# Designing a minibinder against a SoxZ protein

The target is a sulphur oxidation protein SoxZ domain-containing protein from Hyphomicrobiales.

Target sequence: MTAALTGRPRLRLPATAQAGEVVEIRTLVDHPMETGLRKGDDGQPVPRDMLARLIVRANGAVVFAAEFRNATSANPYLVFFLTIERTTELAFTWLHEDGRSLTAAACIVVA

Starting binder: MSLKEEIEKYLKEVLPKYFKNPKVRASYDEEYKKGSIQFFDAKKREKDELISLNMQYEVKDGKVSEVHELHKDIPKKLIEEFKEKFLK

The predicted pose of the binder on its target:
């Protein structure tokens, strides 16, 4: 049982699409992304606190995955493209290095 | 030509060195000053837009200031060449 990771995911994507339309999906998650190398105001290292991956599933199938190992900034911002053929349920999972996760969901309805 | 268009043009020219059937999609977000590039080999995956390789760049003063490779499977030489061309 893993405790919930705190953070605030924000998604920008269309609510509807035409079948065959390529949509742009923008994600942002509020997260400090502390490397463990920064010193706090008291001169002590701020503990490491890093997300490791974002995994996105569309109707259960993985459609996007990203590694954060090369990310250096707080509040990771990621964009990807997806072709929408049918009404699509999206599930977003940000995985922390310690095994916790943060999730978000969205739906794109085909008109 | 915008920086996004210049980057996309460059990648379309060089990606065939690394991928048999490359496809490129790009976006730029003026609010965050970040660009995103998605690419994949069209012949290796039946639904190429569903699973892709991605990298991102940041812009400062109209120039690429940082490059973030989001997948370890991106050829290292490709990333090095992109940085040499665009990273200021």
């Amino acid at each position: 049982m893993t405790a919930a990771l705190t953070g605030r995911p924000r998604l920008r994507l269309p609510a509807t699409a035409q079948a065959g339309e390529v949509v742009e999906i923008r994600t942002l998650v509020d997260h400090p992304m502390e490397t463990g190398l920064r010193k706090g105001d008291d001169g002590q290292p701020v503990p490491r606190d890093m997300l490791a991956r974002l995994i996105v599933r569309a109707n259960g199938a993985v459609v996007f995955a990203a590694e954060f190992r090369n990310a250096t900034s707080a509040n990771p911002y990621l964009v990807f493209f997806l072709t929408i053929e049918r009404t699509t349920e999206l599930a977003f999972t940000w995985l922390h290095e310690d095994g916790r996760s943060l999730t978000a969901a969205a739906c794109i309805v085909v008109a | 030509m915008s920086l996004k268009e210049e980057i996309e043009k460059y990648l379309k020219e060089v990606l065939p060195k690394y991928f048999k059937n490359p496809k490129v999609r790009a976006s730029y977000d003026e609010e965050y000053k970040k660009g995103s590039i998605q690419f994949f080999d069209a012949k290796k995956r039946e639904k190429d837009e569903l699973i892709s390789l991605n990298m991102q760049y940041e812009v400062k003063d109209g120039k690429v200031s940082e490059v973030h490779e989001l997948h370890k499977d991106i050829p290292k030489k490709l990333i090095e060449e992109f940085k040499e061309k665009f990273l200021k």

All structures and outcomes described here are predictions from a structural model, unverified by experiment.

## 1. p.Ser27Pro and p.Ile51Tyr

Binder Ser27, in strand 1, hydrogen-bonds to target Glu24 and rests against Phe81. Binder loop residue Ile51 grazes target Val62 and Val63. Relative to the starting design, our current lead, the paired substitutions are likely detrimental to binding.

The mutant has no reliable docked position. Proline probably disrupts the strand and cannot replace the hydroxyl, but its effect is inseparable from the tyrosine's.

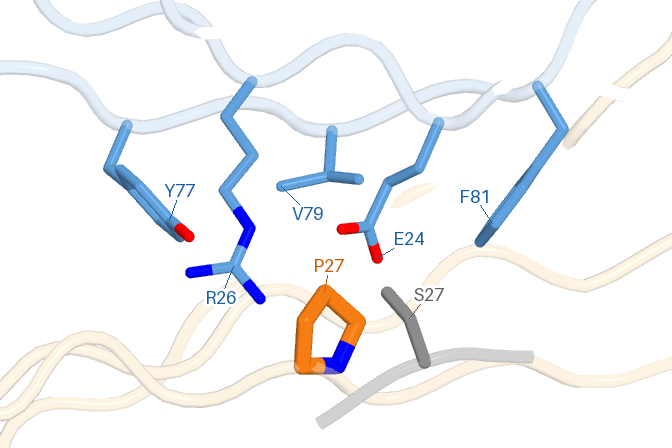
p.Ser27Pro, with the old side chain gray, the new one orange, and target Glu24, Arg26, Tyr77, Val79 and Phe81 blue. Only one of the repeated predictions is pictured each time, with dashes for its possible hydrogen bonds; the text counts only contacts that most of the models share.

## 2. p.Glu58Gln

Binder Glu58, in strand 3, only brushes target Ser73. If p.Glu58Gln goes ahead, the current lead is expected to be roughly matched.

The binder shifts, and Gln58 makes no consistent contact, suggesting that this charge contributes little. Glu58 stays.

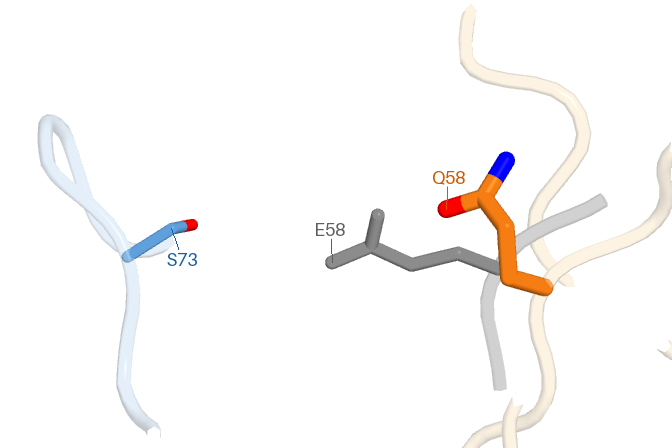
p.Glu58Gln beside target Ser73.

## 3. p.Ser36Val

Binder Ser36, in strand 2, lies against target Val79. Set against the current lead, the mutant is a weaker predicted binder.

Its placement is uncertain. Although valine generally suits strands, its branched side chain may crowd this spot.

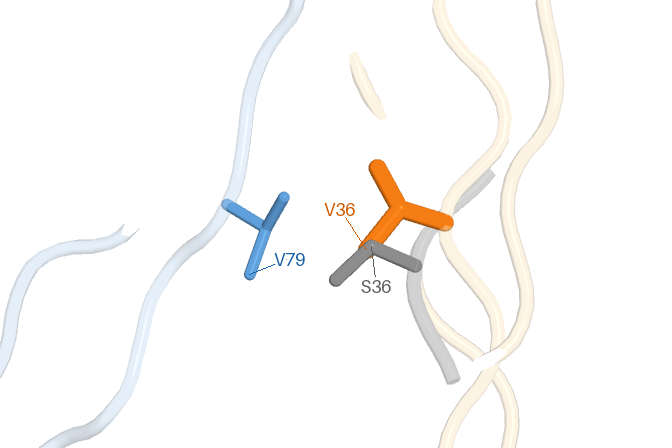
p.Ser36Val beside target Val79.

## 4. p.Asp29Trp and p.His71Ile

Binder Asp29, in strand 1, forms a salt bridge with target Arg26 and both touches and hydrogen-bonds to Tyr77. Binder loop residue His71 contacts target Ala65 and hydrogen-bonds to its backbone. Benchmarked against the current lead, the mutant ranks lower for predicted binding.

No dependable complex emerges. Both substitutions remove polar contacts, so either could be responsible.

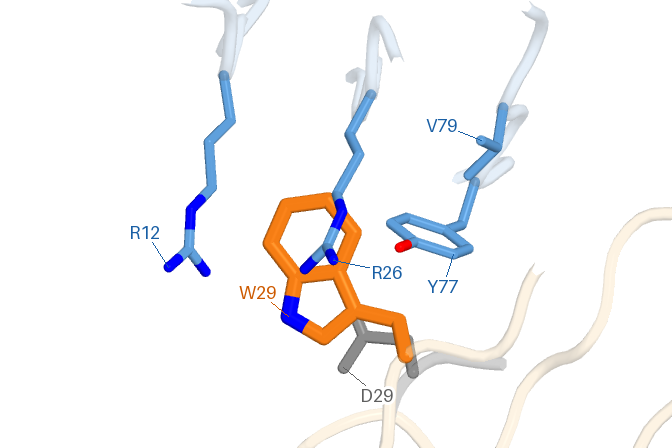
p.Asp29Trp overlaid on the earlier pose, with target Arg12, Arg26, Tyr77 and Val79.

## 5. p.Asp29Leu

Binder Asp29, the partner of target Arg26 and Tyr77, now changes alone. Relative to the current lead, p.Asp29Leu is likely detrimental to binding.

Docking is again uncertain. Leucine resembles aspartate in shape, but its side chain offers neither charge nor hydrogen bonds, so the carboxylate probably matters.

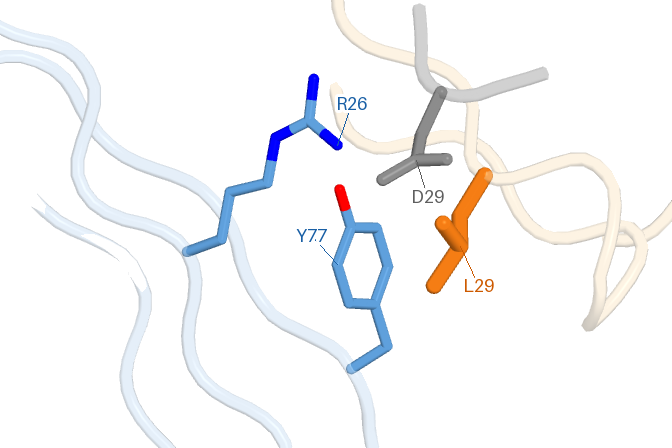
p.Asp29Leu with target Arg26 and Tyr77.

## 6. p.Leu50Ile

Leu50, in a binder loop, lightly touches target Val63. With p.Leu50Ile, the model expects the current lead to be about equalled.

Ile50 skims target Val62 and Val63, and either hydrophobic isomer seems adequate for so light a contact. Leu50 stays.

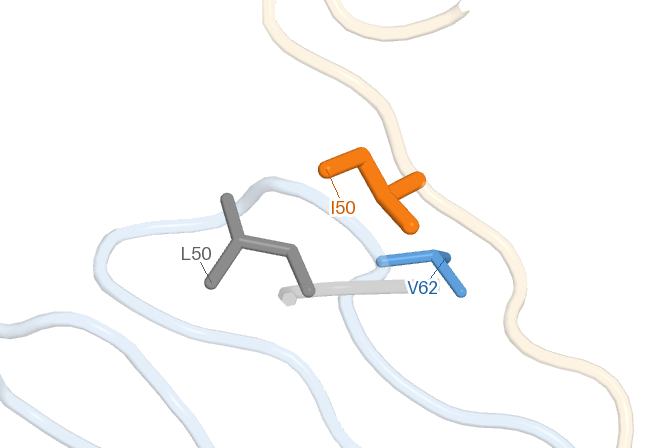
p.Leu50Ile near target Val62, with the old binder overlaid on the new pose.

## 7. p.Asn54Val

Binder Asn54, in strand 3, sits against target Phe64. Compared with the current lead, the mutant is predicted to be a roughly equivalent binder.

Val54 keeps that contact, and binder Ser36 gains a hydrogen bond to the target's Val79 backbone. Size may matter more than polarity here. Asn54 stays.

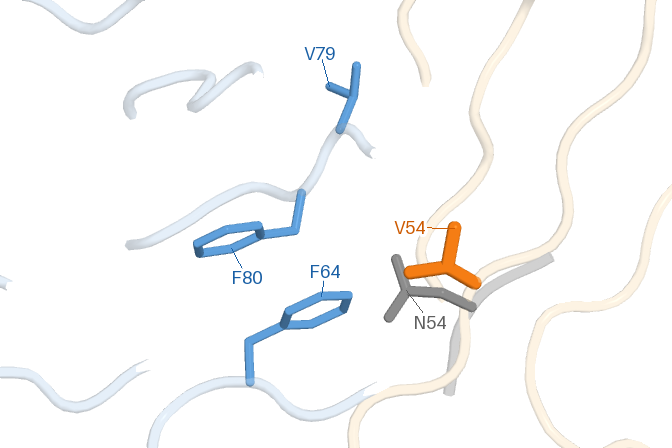
p.Asn54Val with target Phe64, Val79 and Phe80.

## 8. p.Arg25Val

Binder Arg25, in strand 1, lies across target Val22 and Phe81. The mutant ranks below the current lead for computed binding.

The model cannot place it with confidence. Valine is probably too short to cover the hydrophobic patch that arginine's long side chain reaches.

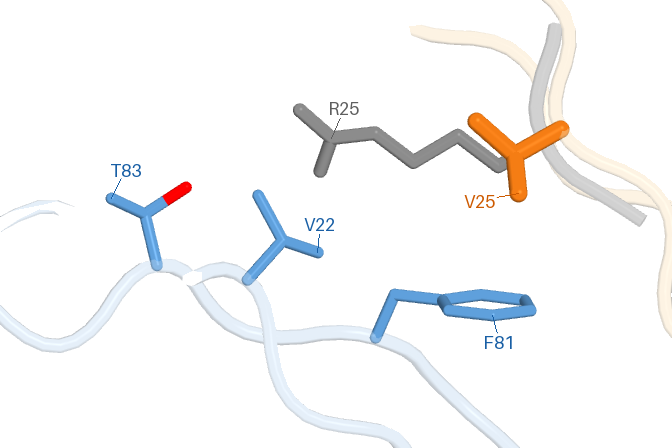
p.Arg25Val overlaid on the earlier pose, with target Val22, Phe81 and Thr83.

## 9. p.Lys34Trp and p.Glu58Leu

Binder Lys34, in strand 2, leans on target Tyr77, while binder Glu58 grazes target Ser73. Relative to the current lead, this pair is likely very detrimental to binding.

No convincing binding mode remains. Since position 58 tolerates glutamine, crowding by tryptophan is plausible, but neither substitution is tested alone.

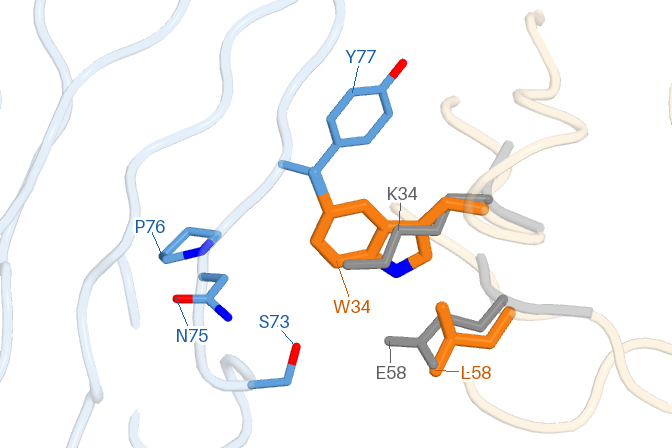
p.Lys34Trp and p.Glu58Leu with target Ser73, Asn75, Pro76 and Tyr77.

## 10. p.Arg25Tyr and p.Tyr32Arg

Binder Arg25 covers target Val22 and Phe81, and binder loop residue Tyr32 contacts target Leu28 and Tyr77. If both substitutions go ahead, the current lead is predicted to be outperformed, so both are carried forward.

Tyr25 keeps both partners, while Arg32 keeps only Tyr77. An aromatic ring may cover the hydrophobic patch better, and arginine can interact favorably with a tyrosine ring. Neither can be credited separately.

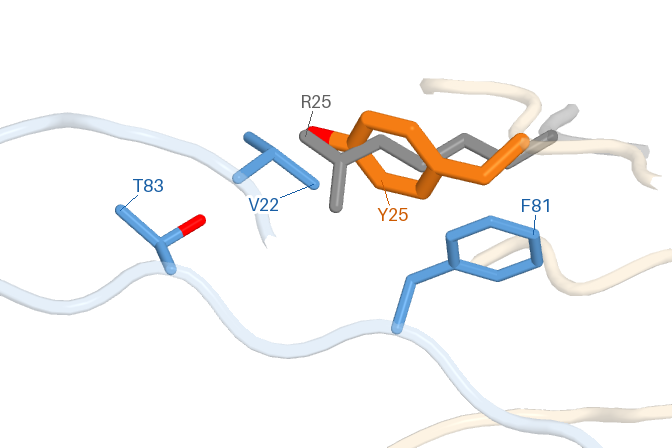
p.Arg25Tyr with target Val22, Phe81 and Thr83.

## 11. p.Arg32Lys

The binder's new Arg32 rests on target Tyr77. Set against the current lead, the lysine mutant is a weaker binder in the model.

Lys32 still touches Tyr77. Binder Lys72 gains packing, a salt bridge and a backbone hydrogen bond with target Glu67, but binder Ser27 loses its bond to target Glu24. Positive charge alone seems insufficient, and arginine's flat guanidinium group may suit the ring better.

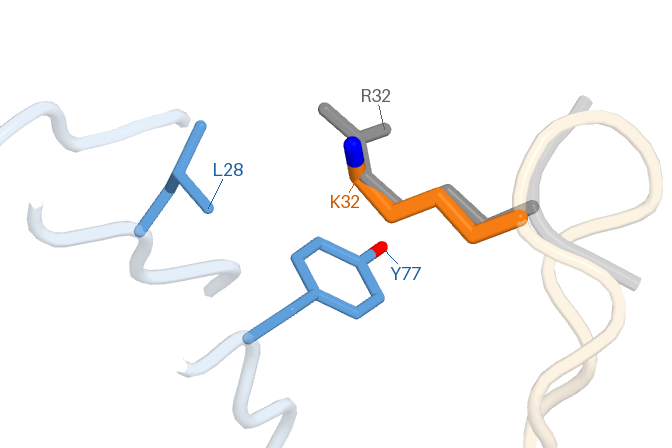
p.Arg32Lys with target Leu28 and Tyr77.

## 12. p.Ser27Tyr

Binder Ser27 hydrogen-bonds to target Glu24 and touches Phe81. Benchmarked against the current lead, the mutant ranks lower for predicted binding.

Tyr27 contacts target Glu24, Arg26, Tyr77, Val79 and Phe81, hydrogen-bonding to Arg26. Contacts also appear elsewhere, with target Val62, Glu67 and Ser73. However, binder Asp29 loses its salt bridge to Arg26, which may outweigh all these additions.

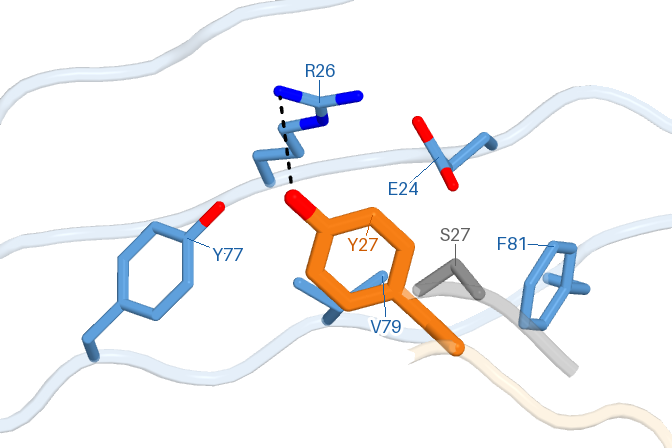
p.Ser27Tyr with target Glu24, Arg26, Tyr77, Val79 and Phe81.

## 13. p.Asn54Trp

Binder Asn54 abuts target Phe64. Relative to the current lead, p.Asn54Trp is likely detrimental to binding.

Trp54 retains that partner, but the bond between binder Ser27 and target Glu24 disappears. Since valine is tolerated, bulk is the likelier problem, perhaps nudging the binder out of alignment.

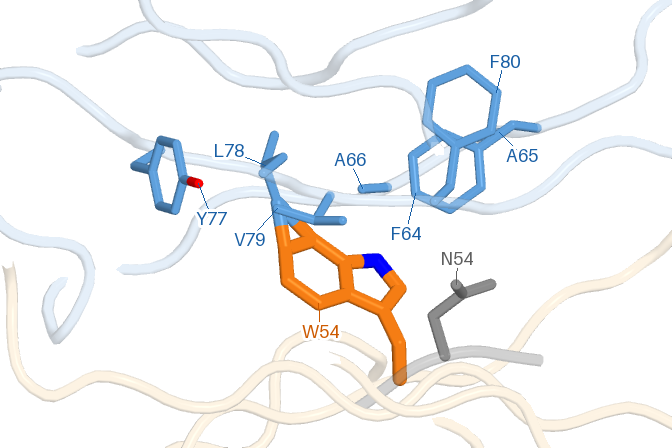
p.Asn54Trp with target Phe64 to Ala66 and Tyr77 to Phe80.

## 14. p.Gln38Arg

Binder Gln38, in strand 2, touches target Phe81 and hydrogen-bonds to its backbone. If p.Gln38Arg goes ahead, the current lead is expected to remain the better binder by far.

The mutant cannot be docked reliably. Glutamine's amide both donates and accepts hydrogen bonds, whereas arginine's longer, charged side chain only donates and probably fits this backbone poorly.

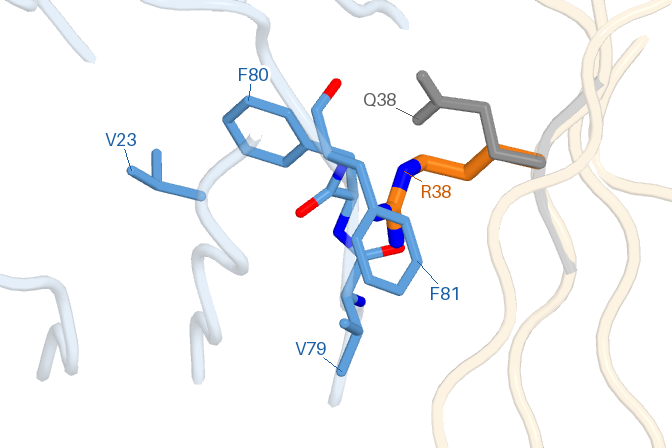
p.Gln38Arg overlaid on the earlier pose, with target Val23, Val79, Phe80 and Phe81.

## 15. p.Arg32Glu

This substitution reverses the charge of binder Arg32, which lies against target Tyr77. Compared with the current lead, the mutant is a weaker predicted binder.

Glu32 finds no lasting partner, and binder Ser27 loses contact with target Phe81. A shorter, negative side chain apparently engages the ring poorly.

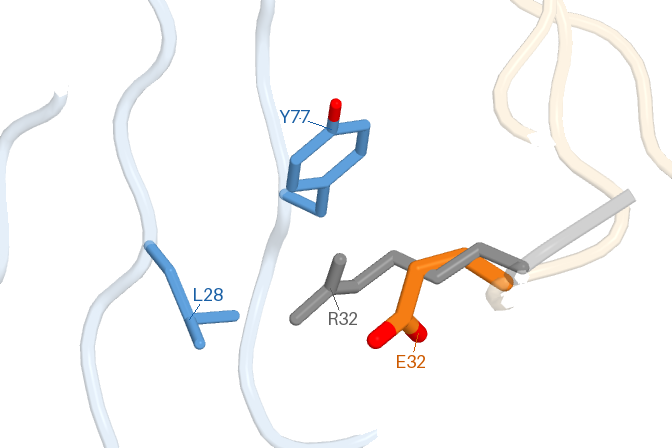
p.Arg32Glu with target Leu28 and Tyr77.

## 16. p.Leu70Phe

Leu70, in a binder loop, packs against target Leu78. The mutant ranks above the current lead for modelled binding and replaces it.

Phe70 contacts target Ala66 as well as Leu78 and pairs backbone to backbone with Glu67. Binder Asn54 also gains a hydrogen bond to the target's Val79 backbone. The larger ring probably fills this hydrophobic space more completely.

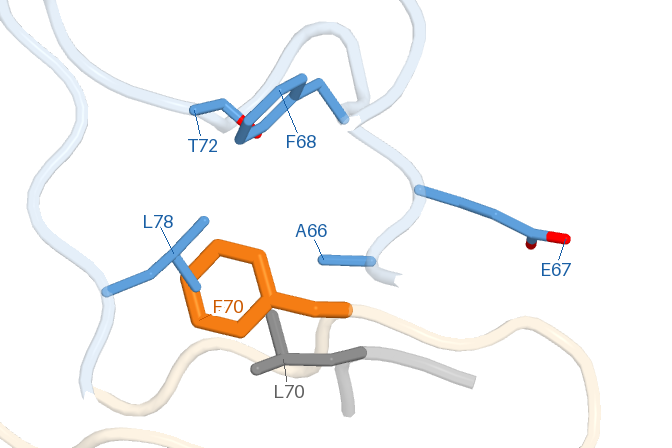
p.Leu70Phe with target Ala66, Glu67, Phe68, Thr72 and Leu78.

## 17. p.His71Ser

In the current lead, binder loop residue His71 only grazes target Ala65 and Ala66. Relative to that design, p.His71Ser is likely beneficial for binding, and it is kept.

Ser71 brushes target Ala65 and Arg69. Binder Glu69 gains a backbone hydrogen bond to target Arg69, and binder Phe70 reaches target Phe68, although some packing against target Arg26 and Phe81 is lost. A smaller residue may let its loop neighbors settle closer.

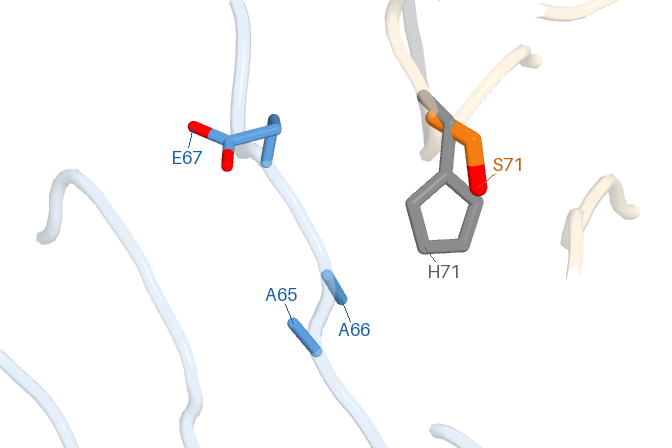
p.His71Ser with target Ala65, Ala66 and Glu67.

## 18. p.Ser71Ala

This substitution removes the hydroxyl of binder Ser71, which lightly touches target Ala65 and Arg69. If it goes ahead, the current lead is predicted to remain the better binder.

Ala71 merely skims target Glu67. Smallness alone seems insufficient, though the contacts do not explain the hydroxyl's advantage.

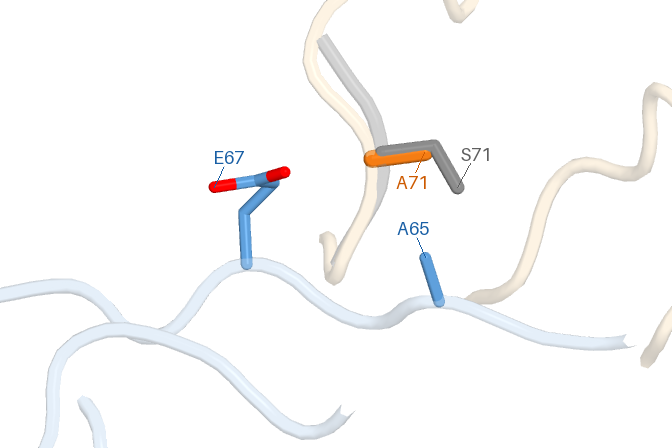
p.Ser71Ala with target Ala65 and Glu67.

## What this target wants from a binder

The best design carries p.Arg25Tyr, p.Tyr32Arg, p.Leu70Phe and p.His71Ser. Its interface is confidently modelled, and it ranks far above the start for predicted binding.

Final binder: MSLKEEIEKYLKEVLPKYFKNPKVYASYDEERKKGSIQFFDAKKREKDELISLNMQYEVKDGKVSEVHEFSKDIPKKLIEEFKEKFLK

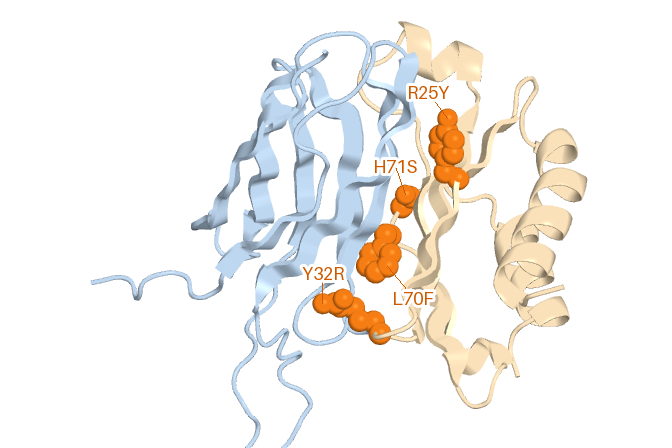
The final complex, with the target pale blue, the binder pale orange and the substituted side chains as orange spheres.

The predictions favor a binder that covers the target's strand from Tyr77 to Phe81 and the hydrophobic patches beside it. Binder position 25 appears to need reach, which tyrosine supplies over target Val22 and Phe81. At binder position 70, phenylalanine is preferred against target Ala66, Phe68 and Leu78, with serine next to it at 71. At binder position 32, facing target Tyr77, arginine fares better than lysine or glutamate.

The predictions also favor keeping the polar anchors: binder Asp29 for target Arg26 and Tyr77, and binder Gln38 for the target's Phe81 backbone. Binder Gln56 bonds to the target's Tyr77 backbone, though its importance is untested.

They disfavor large aromatic side chains at binder positions 27 and 54, and possibly 34, as well as valine at 25 or 36, leucine at 29 and arginine at 38. In these models, extra contacts tend not to pay when they cost an established salt bridge or hydrogen bond.